Interviewer: The target is a lipid/polyisoprenoid-binding YceI-like domain-containing protein from Oceanospirillaceae, possibly just one domain of it.

Its sequence: MKNLLLSASMTLMVMPGISYADSYRIDSESGNSFISFKLREDGHRWVVGRFNQFEGDLQWDATQPENTELNIAIDSTTADTNSQKRDKTLRGKNVFDSSNFPHISFTTSDYQMINDESGRISGTVTLHGVSKDVSFPVQQTGIGFTSNGHPLLDFQGMTVLHLRDFGIRYQAGNASDEIMLEMNLEGVWQSS

The starting design, a 64-residue minibinder: DIETDLISAAWLFIQQGGDLNDEEDLKKLLEYFKEFTKDLIEEFEKIKGNKEKVKEILKRYFDF

This is the structural model for those sequences.
């Protein structure tokens, strides 16, 4: 079967009596999902940060991979680089402008399977009120079950965004024009 | 673009324990990258077989 994540994915796609064509919920409160980022500052320093609050939904059916949808909304006010001064700069008008644009979002336009465990996801990122098309590979990394037997689907991906494409000029000296967005996400199957 | 696609593919590879200094691992990455970037095949051919150029690009983003 060309579109089954089943060989590396959880048995959620074939579990008797449960529909796997439904939603998986992603959120930051579970403690098992992480959205982090990296920036280059002053031409030499790697700044590592994370967004402490986000949520998302995944529609996934291995038999119909073309119907895959991932939607993520990140609370941009929760950027955390272990520096209150830098975090304030990142929330400010010249970067995320979080008071006007509290969310960074991704919505899916297409999914193309590469193998049983990975695919190319394409969609629209909205950052700083500007929307741009992106695509990047995603990889299933594991399967699991909640204590109540509900399927869990773990996956990861990374994309590089050019800040100037979003009207952003991060002015930390020799900082690069790029932000690496890294996602380590767990979807919890939602009963319908 | 082809460079960001390479970086994104390499990141996945590293998360799964890939070693960019290992020649077999680098070959596996480039094979995966080719499948990911099929619609950029002309751009891919410009870096195909140039492992030093690939490493130069990736060293800007990853420590290896």
């Amino acid at each position: 079967m060309k579109n089954l994540l089943l060989s590396a994915s959880m048995t959620l796609m074939v579990m008797p009596g449960i529909s796997y064509a439904d939603s998986y919920r992603i959120d930051s409160e579970s403690g098992n999902s992480f959205i982090s980022f990296k920036l280059r500052e002053d031409g030499h320093r790697w700044v590592v940060g994370r967004f402490n609050q986000f949520e998302g939904d995944l529609q996934w059916d291995a038999t119909q991979p073309e119907n895959t949808e991932l939607n993520i909304a990140i609370d941009s006010t929760t950027a955390d680089t272990n520096s209150q001064k830098r975090d304030k700069t990142l929330r400010g008008k010249n970067v995320f402008d979080s008071s006007n644009f509290p969310h960074i979002s991704f919505t899916t336009s297409d999914y193309q399977m590469i193998n049983d465990e990975s695919g190319r996801i394409s969609g629209t990122v909205t950052l700083h009120g500007v929307s741009k098309d992106v695509s990047f590979p995603v990889q299933q990394t594991g399967i699991g079950f909640t204590s109540n037997g509900h399927p869990l689907l773990d996956f990861q991906g990374m994309t590089v965004l050019h800040l100037r494409d979003f009207g952003i000029r991060y002015q930390a000296g020799n900082a690069s024009d790029e932000i690496m967005l890294e996602m380590n996400l767990e979807g919890v199957w939602q009963s319908s | 673009d082809i460079e960001t696609d390479l970086i994104s593919a390499a990141w996945l590879f590293i998360q799964q324990g890939g070693d960019l200094n290992d020649e077999e691992d680098l070959k596996k990455l480039l094979e995966y990258f080719k499948e990911f970037t099929k619609d950029l095949i002309e751009e891919f051919e410009k870096i195909k077989g140039n492992k030093e150029k690939v490493k130069e690009i990736l060293k800007r983003y990853f420590d290896f």

Where does it sit?

Designer: On a face made mostly of strands. The binder's first helix lies across target Pro137, Gln156 and Met158, its second meets target Ile114 and Arg120, and its tail reaches target Met180. Every structure here, and every effect of a swap, is inferred from computer prediction rather than measured. Each design is compared with the template, the best so far.

Interviewer: What do L12V and F36S do to the binder?

Designer: Leu12, in the first helix, rests on target Pro137, Gln139 and Gln156. Phe36, in the second, covers target Ile114, Arg120, Phe136 and Pro137. The pair is predicted to bind worse. Val12 reaches only Gln139, while Ser36 keeps Ile114 and a backbone hydrogen bond to Arg120, so lost packing may be the cost.

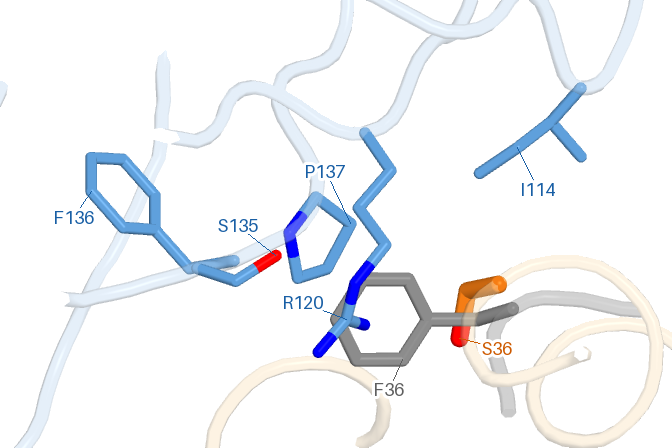
F36S near target Ile114, Arg120 and Pro137, with the old side chain gray, the new one orange and target residues blue. These views use one predicted model apiece and draw its polar contacts as dashes; the discussion ignores those that don't recur across predictions.

Interviewer: And F36S with S8A and V54T?

Designer: Ser8 touches target Pro137 and hydrogen-bonds to the backbone of target Met158. Val54, in the fourth helix, has no lasting target contact. Predicted affinity is much lower. The binder shifts, Ala8 loses the hydrogen bond, and Ser36 leaves the target. Threonine at 54 might disturb the binder's own packing, but nothing isolates it.

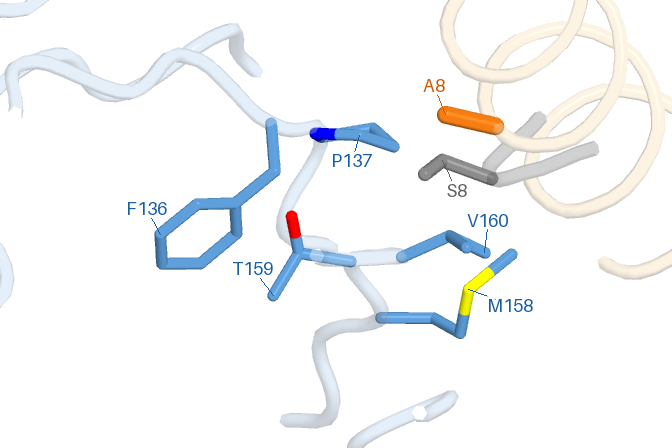
S8A beside target Pro137, Met158 and Val160.

Interviewer: What about D1R, D5P, L12F and Y32A?

Designer: Besides Leu12, these replace Asp1 and Asp5, which graze target His162 and Ser135 respectively, and second-helix Tyr32, which lies on target Ile114, Ser118 and Pro137 and hydrogen-bonds to Ser118. The design is predicted to bind far worse, with no reliable placement. Proline may disrupt the first helix, and alanine removes a whole ring.

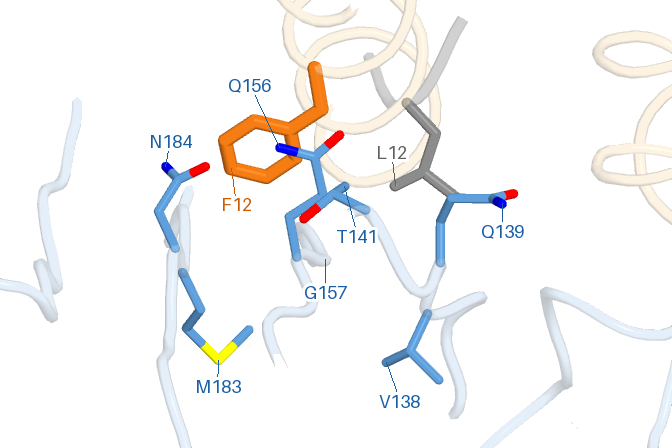
L12F laid onto the template's pose, near target Gln139 and Gln156.

Interviewer: Suppose the swaps are A9G, L12Q, Y32F and F36W.

Designer: Ala9 only brushes target Pro137, which Leu12, Tyr32 and Phe36 all lean on. The combination is predicted to be very harmful, and its position is uncertain. Helix-loosening glycine, a polar residue at 12 or tryptophan's bulk could each contribute.

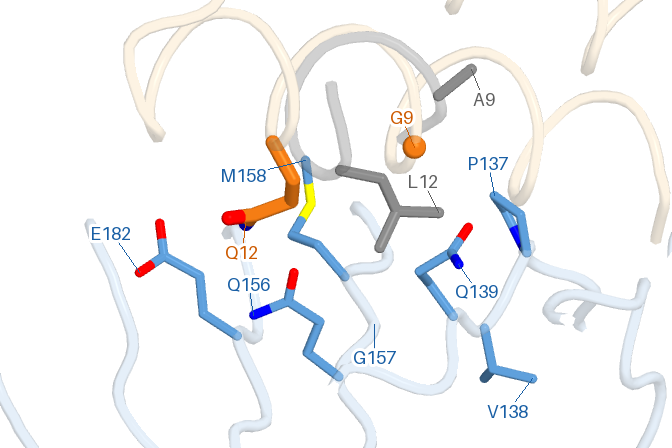
L12Q and A9G laid onto the template's pose, near target Pro137, Gln139 and Gln156.

Interviewer: How do D1E, D5A, Q15S and Y61I fare?

Designer: Beyond the two lightly engaged aspartates, Gln15 touches target Gln156. Tyr61, in the fourth helix, rests on target Glu178 and Met180 and hydrogen-bonds to Glu178. Predicted affinity is far lower, and no dependable arrangement emerges. Isoleucine cannot make tyrosine's hydrogen bond, which is one possible cause.

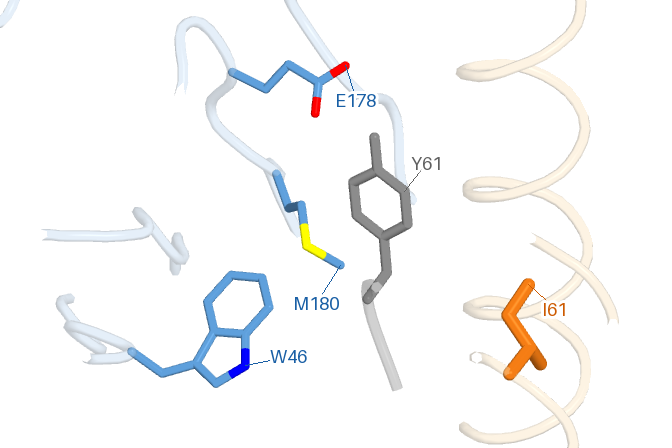
Y61I laid onto the template's pose, near target Trp46, Glu178 and Met180.

Interviewer: What happens with R60Y and F62R?

Designer: Arg60 makes a backbone hydrogen bond with target Arg40, and Phe62, in the tail, sits on target Met180. This design is predicted to bind much worse and cannot be placed with confidence. A charged arginine is plausibly a poor partner for nonpolar methionine.

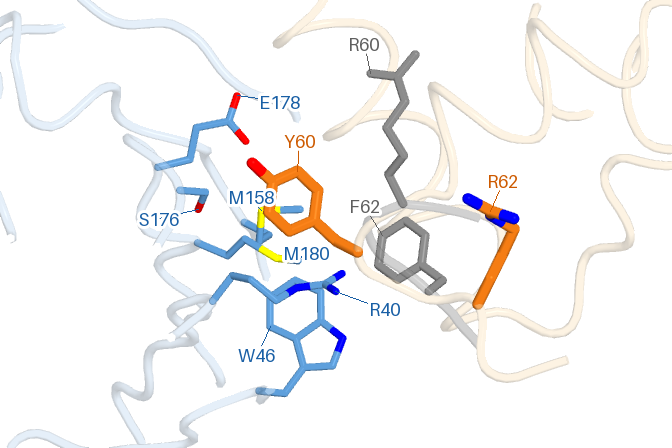
R60Y and F62R laid onto the template's pose, near target Arg40 and Met180.

Interviewer: And L12H with D39N?

Designer: Leu12 sits among target Pro137, Gln139 and Gln156, while Asp39, in a loop, forms a salt bridge with target Arg120. Together the swaps are predicted to be very harmful, leaving the pose unresolved. Histidine may fit leucine's place poorly, and asparagine lacks the charge for a bridge.

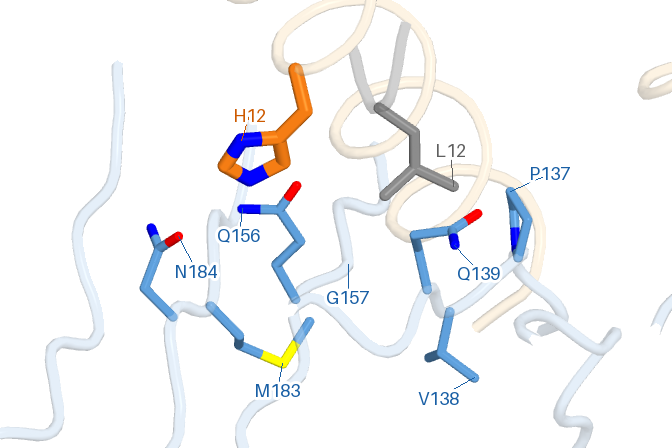
L12H laid onto the template's pose, near target Pro137, Gln139 and Gln156.

Interviewer: What about S8A and F36S with T37N?

Designer: Ser8 and Phe36 both touch target Pro137, and Thr37, in the loop after the second helix, has no regular partner. This design is predicted to bind better, and it becomes the template. Ala8 nestles against target Pro137 and Met158. Ser36 and Asn37 meet target Arg120, whose salt bridge passes from binder Asp39 to Asp5.

Polar neighbors probably suit that arginine. Yet S8A and F36S also appeared with V54T, so their predicted effect depends on the accompanying swap.

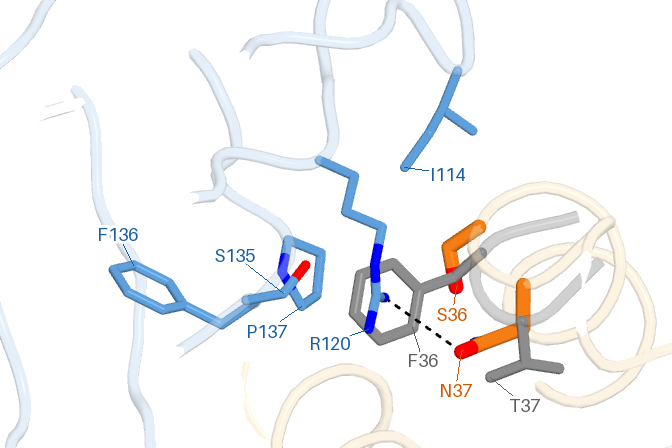
F36S and T37N beside target Ile114 and Arg120.

Interviewer: On that template, what do A9H, Q16K, Y32F and E35A do?

Designer: Ala9 grazes target Pro137, and Gln16 now hydrogen-bonds to target Gln156. Tyr32 still bonds to target Ser118, and Glu35 skims target Ile114. Predicted affinity is higher, so all four carry forward.

His9 lies against Pro137, and Lys16 forms a salt bridge with target Glu117. Phe32 keeps Ile114 and Ser118 without the hydrogen bond, while Ala35 stays marginal. Binder Asp1 also gains a hydrogen bond to target His162. The added packing and charge pairing may explain the gain, though no swap is isolated.

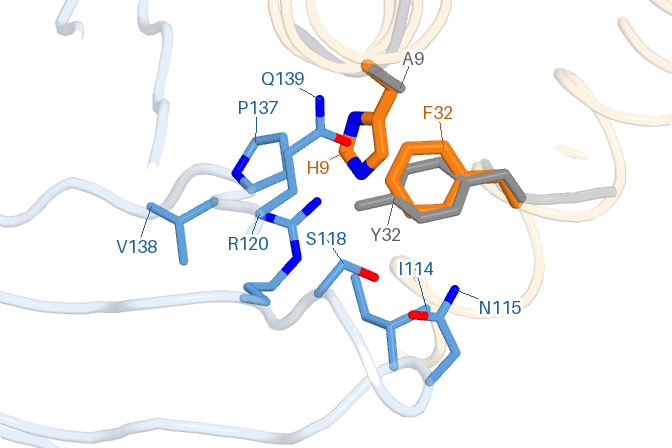
Y32F and A9H near target Ile114, Ser118 and Pro137.

Interviewer: Then D5R, Q15N and N37H?

Designer: Asp5 bridges to target Arg120, Asn37 hydrogen-bonds to it, and Gln15 touches target Gln156. The design is predicted to bind far worse. Arg5 puts like charges together, and His37 hardly reaches Arg120. Asn15 gains a hydrogen bond to Gln156 and binder Asp39 regains its bridge, but these apparently cannot offset the disruption.

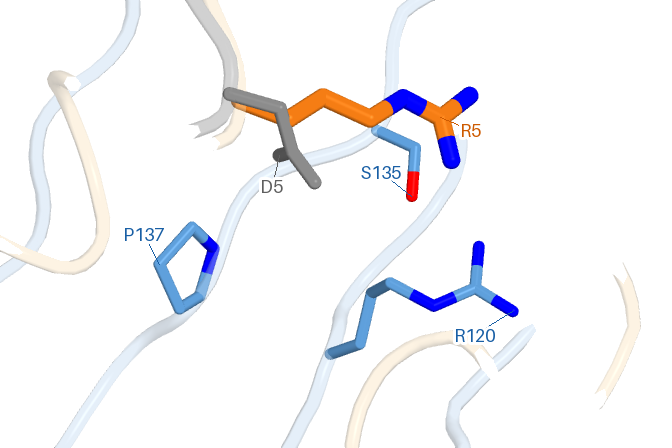
D5R near target Arg120, Ser135 and Pro137.

Interviewer: How about I7K, A8I, W11M and R60Q?

Designer: In the first helix, Ile7 brushes target Met158, Val160 and Met180, and Ala8 sits on target Pro137 and Met158. Trp11 spans target Gln156, Gly157, Met158 and Glu182, hydrogen-bonding to the last. Arg60 has its backbone bond to target Arg40.

The set is predicted to be very harmful, with no trustworthy placement. Isoleucine may crowd alanine's spot, and methionine offers neither tryptophan's broad ring nor its hydrogen bond donor.

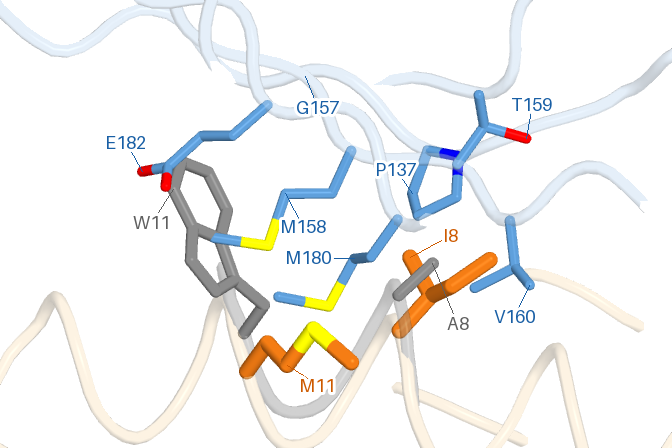
W11M and A8I near target Pro137, Met158 and Glu182.

Interviewer: What do W11F, K16R and F32Y give?

Designer: Trp11 bonds to target Glu182, Lys16 pairs with target Glu117, and Phe32 rests on target Ile114 and Ser118. Predicted affinity is much lower. Arg16 keeps the bridge and Tyr32 hydrogen-bonds to Ser118, but Phe11 loses the Glu182 bond and contact with target Gln156 and Gly157. That makes the tryptophan swap the likeliest cause.

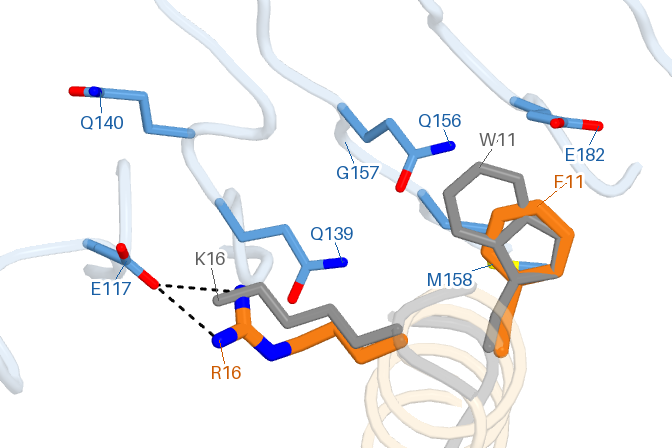
W11F and K16R near target Glu117, Gln156 and Glu182.

Interviewer: And D5N with F32A?

Designer: These replace the charge paired with target Arg120 and the ring on target Ile114 and Ser118. The design is predicted to bind worse. Asn5 manages only a hydrogen bond, Ala32 falls out of contact, and binder Lys16 loses its bridge. Either swap could be responsible.

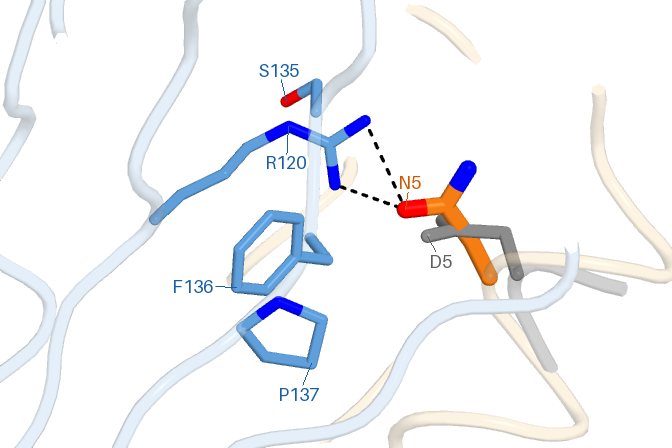
D5N beside target Arg120 and Ser135.

Interviewer: What about D1L and F32L?

Designer: Asp1, at the binder's tip, hydrogen-bonds to target His162, and Phe32 covers target Ile114 and Ser118. The pair is predicted to be harmful. Both leucines merely graze the target. Leu1 cannot make that bond, and Leu32 suggests that being nonpolar may not be enough without the ring's shape.

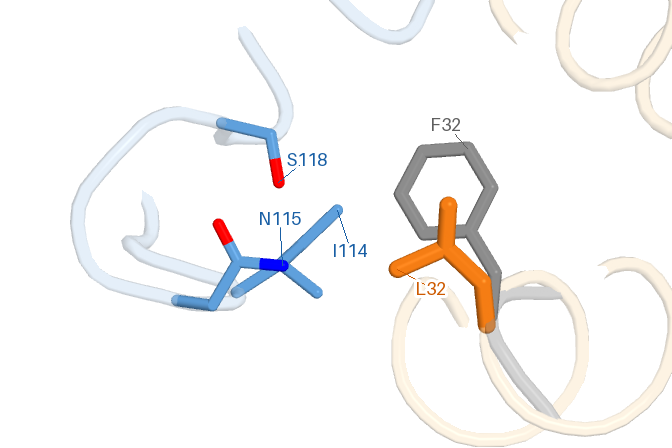
F32L near target Ile114, Asn115 and Ser118.

Interviewer: Take L12D, K16Q, F32H and S36T.

Designer: Leu12 now lies along target Pro137, Val138, Gln139 and Gln156. Lys16 pairs with target Glu117, Phe32 and Ser36 share target Ile114, and Ser36 hydrogen-bonds to target Arg120. Predicted affinity is far lower, and the binder's location is in doubt. Burying aspartate in leucine's place is probably costly, and glutamine cannot form a salt bridge.

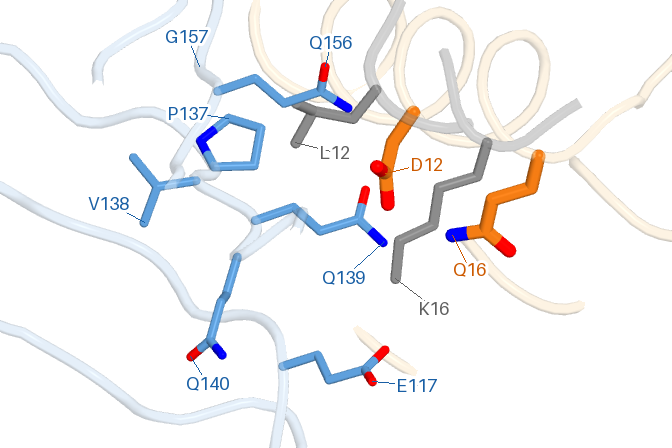
L12D and K16Q near target Glu117, Pro137 and Gln139.

Interviewer: What comes of I7A and K46F?

Designer: Ile7 only skims target Met158, Val160 and Met180, and Lys46, in the third helix, makes no consistent target contact. The pair is predicted to be helpful and enters the template. Ala7 just brushes Met158, and Phe46 stays off the target.

Binder Tyr61 gains Val160 and Phe62 settles on Met180, while contacts with target Arg40 and Trp46 disappear. Alanine may make room for the tail, but the contacts do not reveal any role for Phe46.

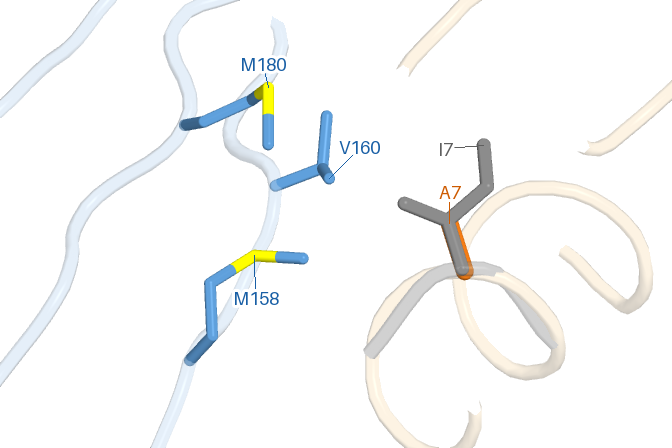
I7A near target Met158, Val160 and Met180.

Interviewer: And F32S with S36K?

Designer: Both old residues touch target Ile114, and Ser36 also hydrogen-bonds to target Arg120. This design is predicted to bind worse. Ser32 loses contact, while Lys36 keeps Ile114 but drops the Arg120 bonds. The missing ring and a positive charge near arginine are both plausible causes.

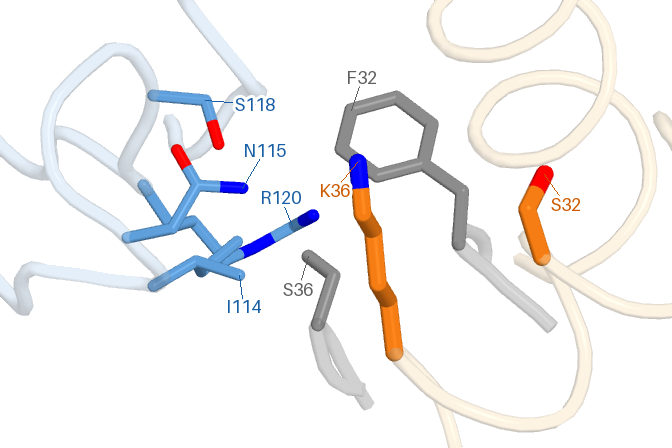
S36K and F32S near target Ile114, Ser118 and Arg120.

Interviewer: Which design comes out best overall?

Designer: The one carrying I7A, S8A, A9H, Q16K, Y32F, E35A, F36S, T37N and K46F. It is predicted to bind far better than the start, with a confidently modelled interface.

Its sequence: DIETDLAAHAWLFIQKGGDLNDEEDLKKLLEFFKASNKDLIEEFEFIKGNKEKVKEILKRYFDF

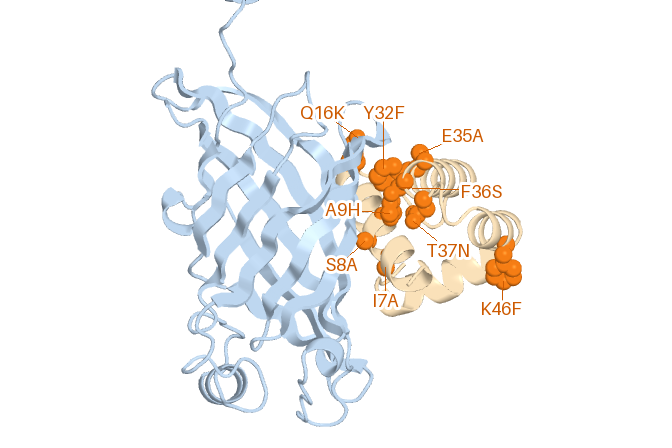
The whole final complex, with the target pale blue, the binder pale orange and side chains that differ from the start as orange spheres.

Interviewer: So what does this target want from a binder?

Designer: The predictions favor a first helix with Trp11 over target Met158 and bonded to Glu182, Leu12 along target Pro137 to Gln139, small residues at 7 and 8, and His9 against Pro137. They favor an aromatic ring at 32 on target Ile114, and Tyr61 and Phe62 over target Met180.

Around that packing, they favor matched polar groups: Asp5, Ser36 and Asn37 for target Arg120, Lys16 for target Glu117, and Asp1 for target His162. They disfavor positive charge near Arg120, replacing Trp11 or Leu12, and losing the ring at 32. Since the swaps all come in groups, each preference remains an inference.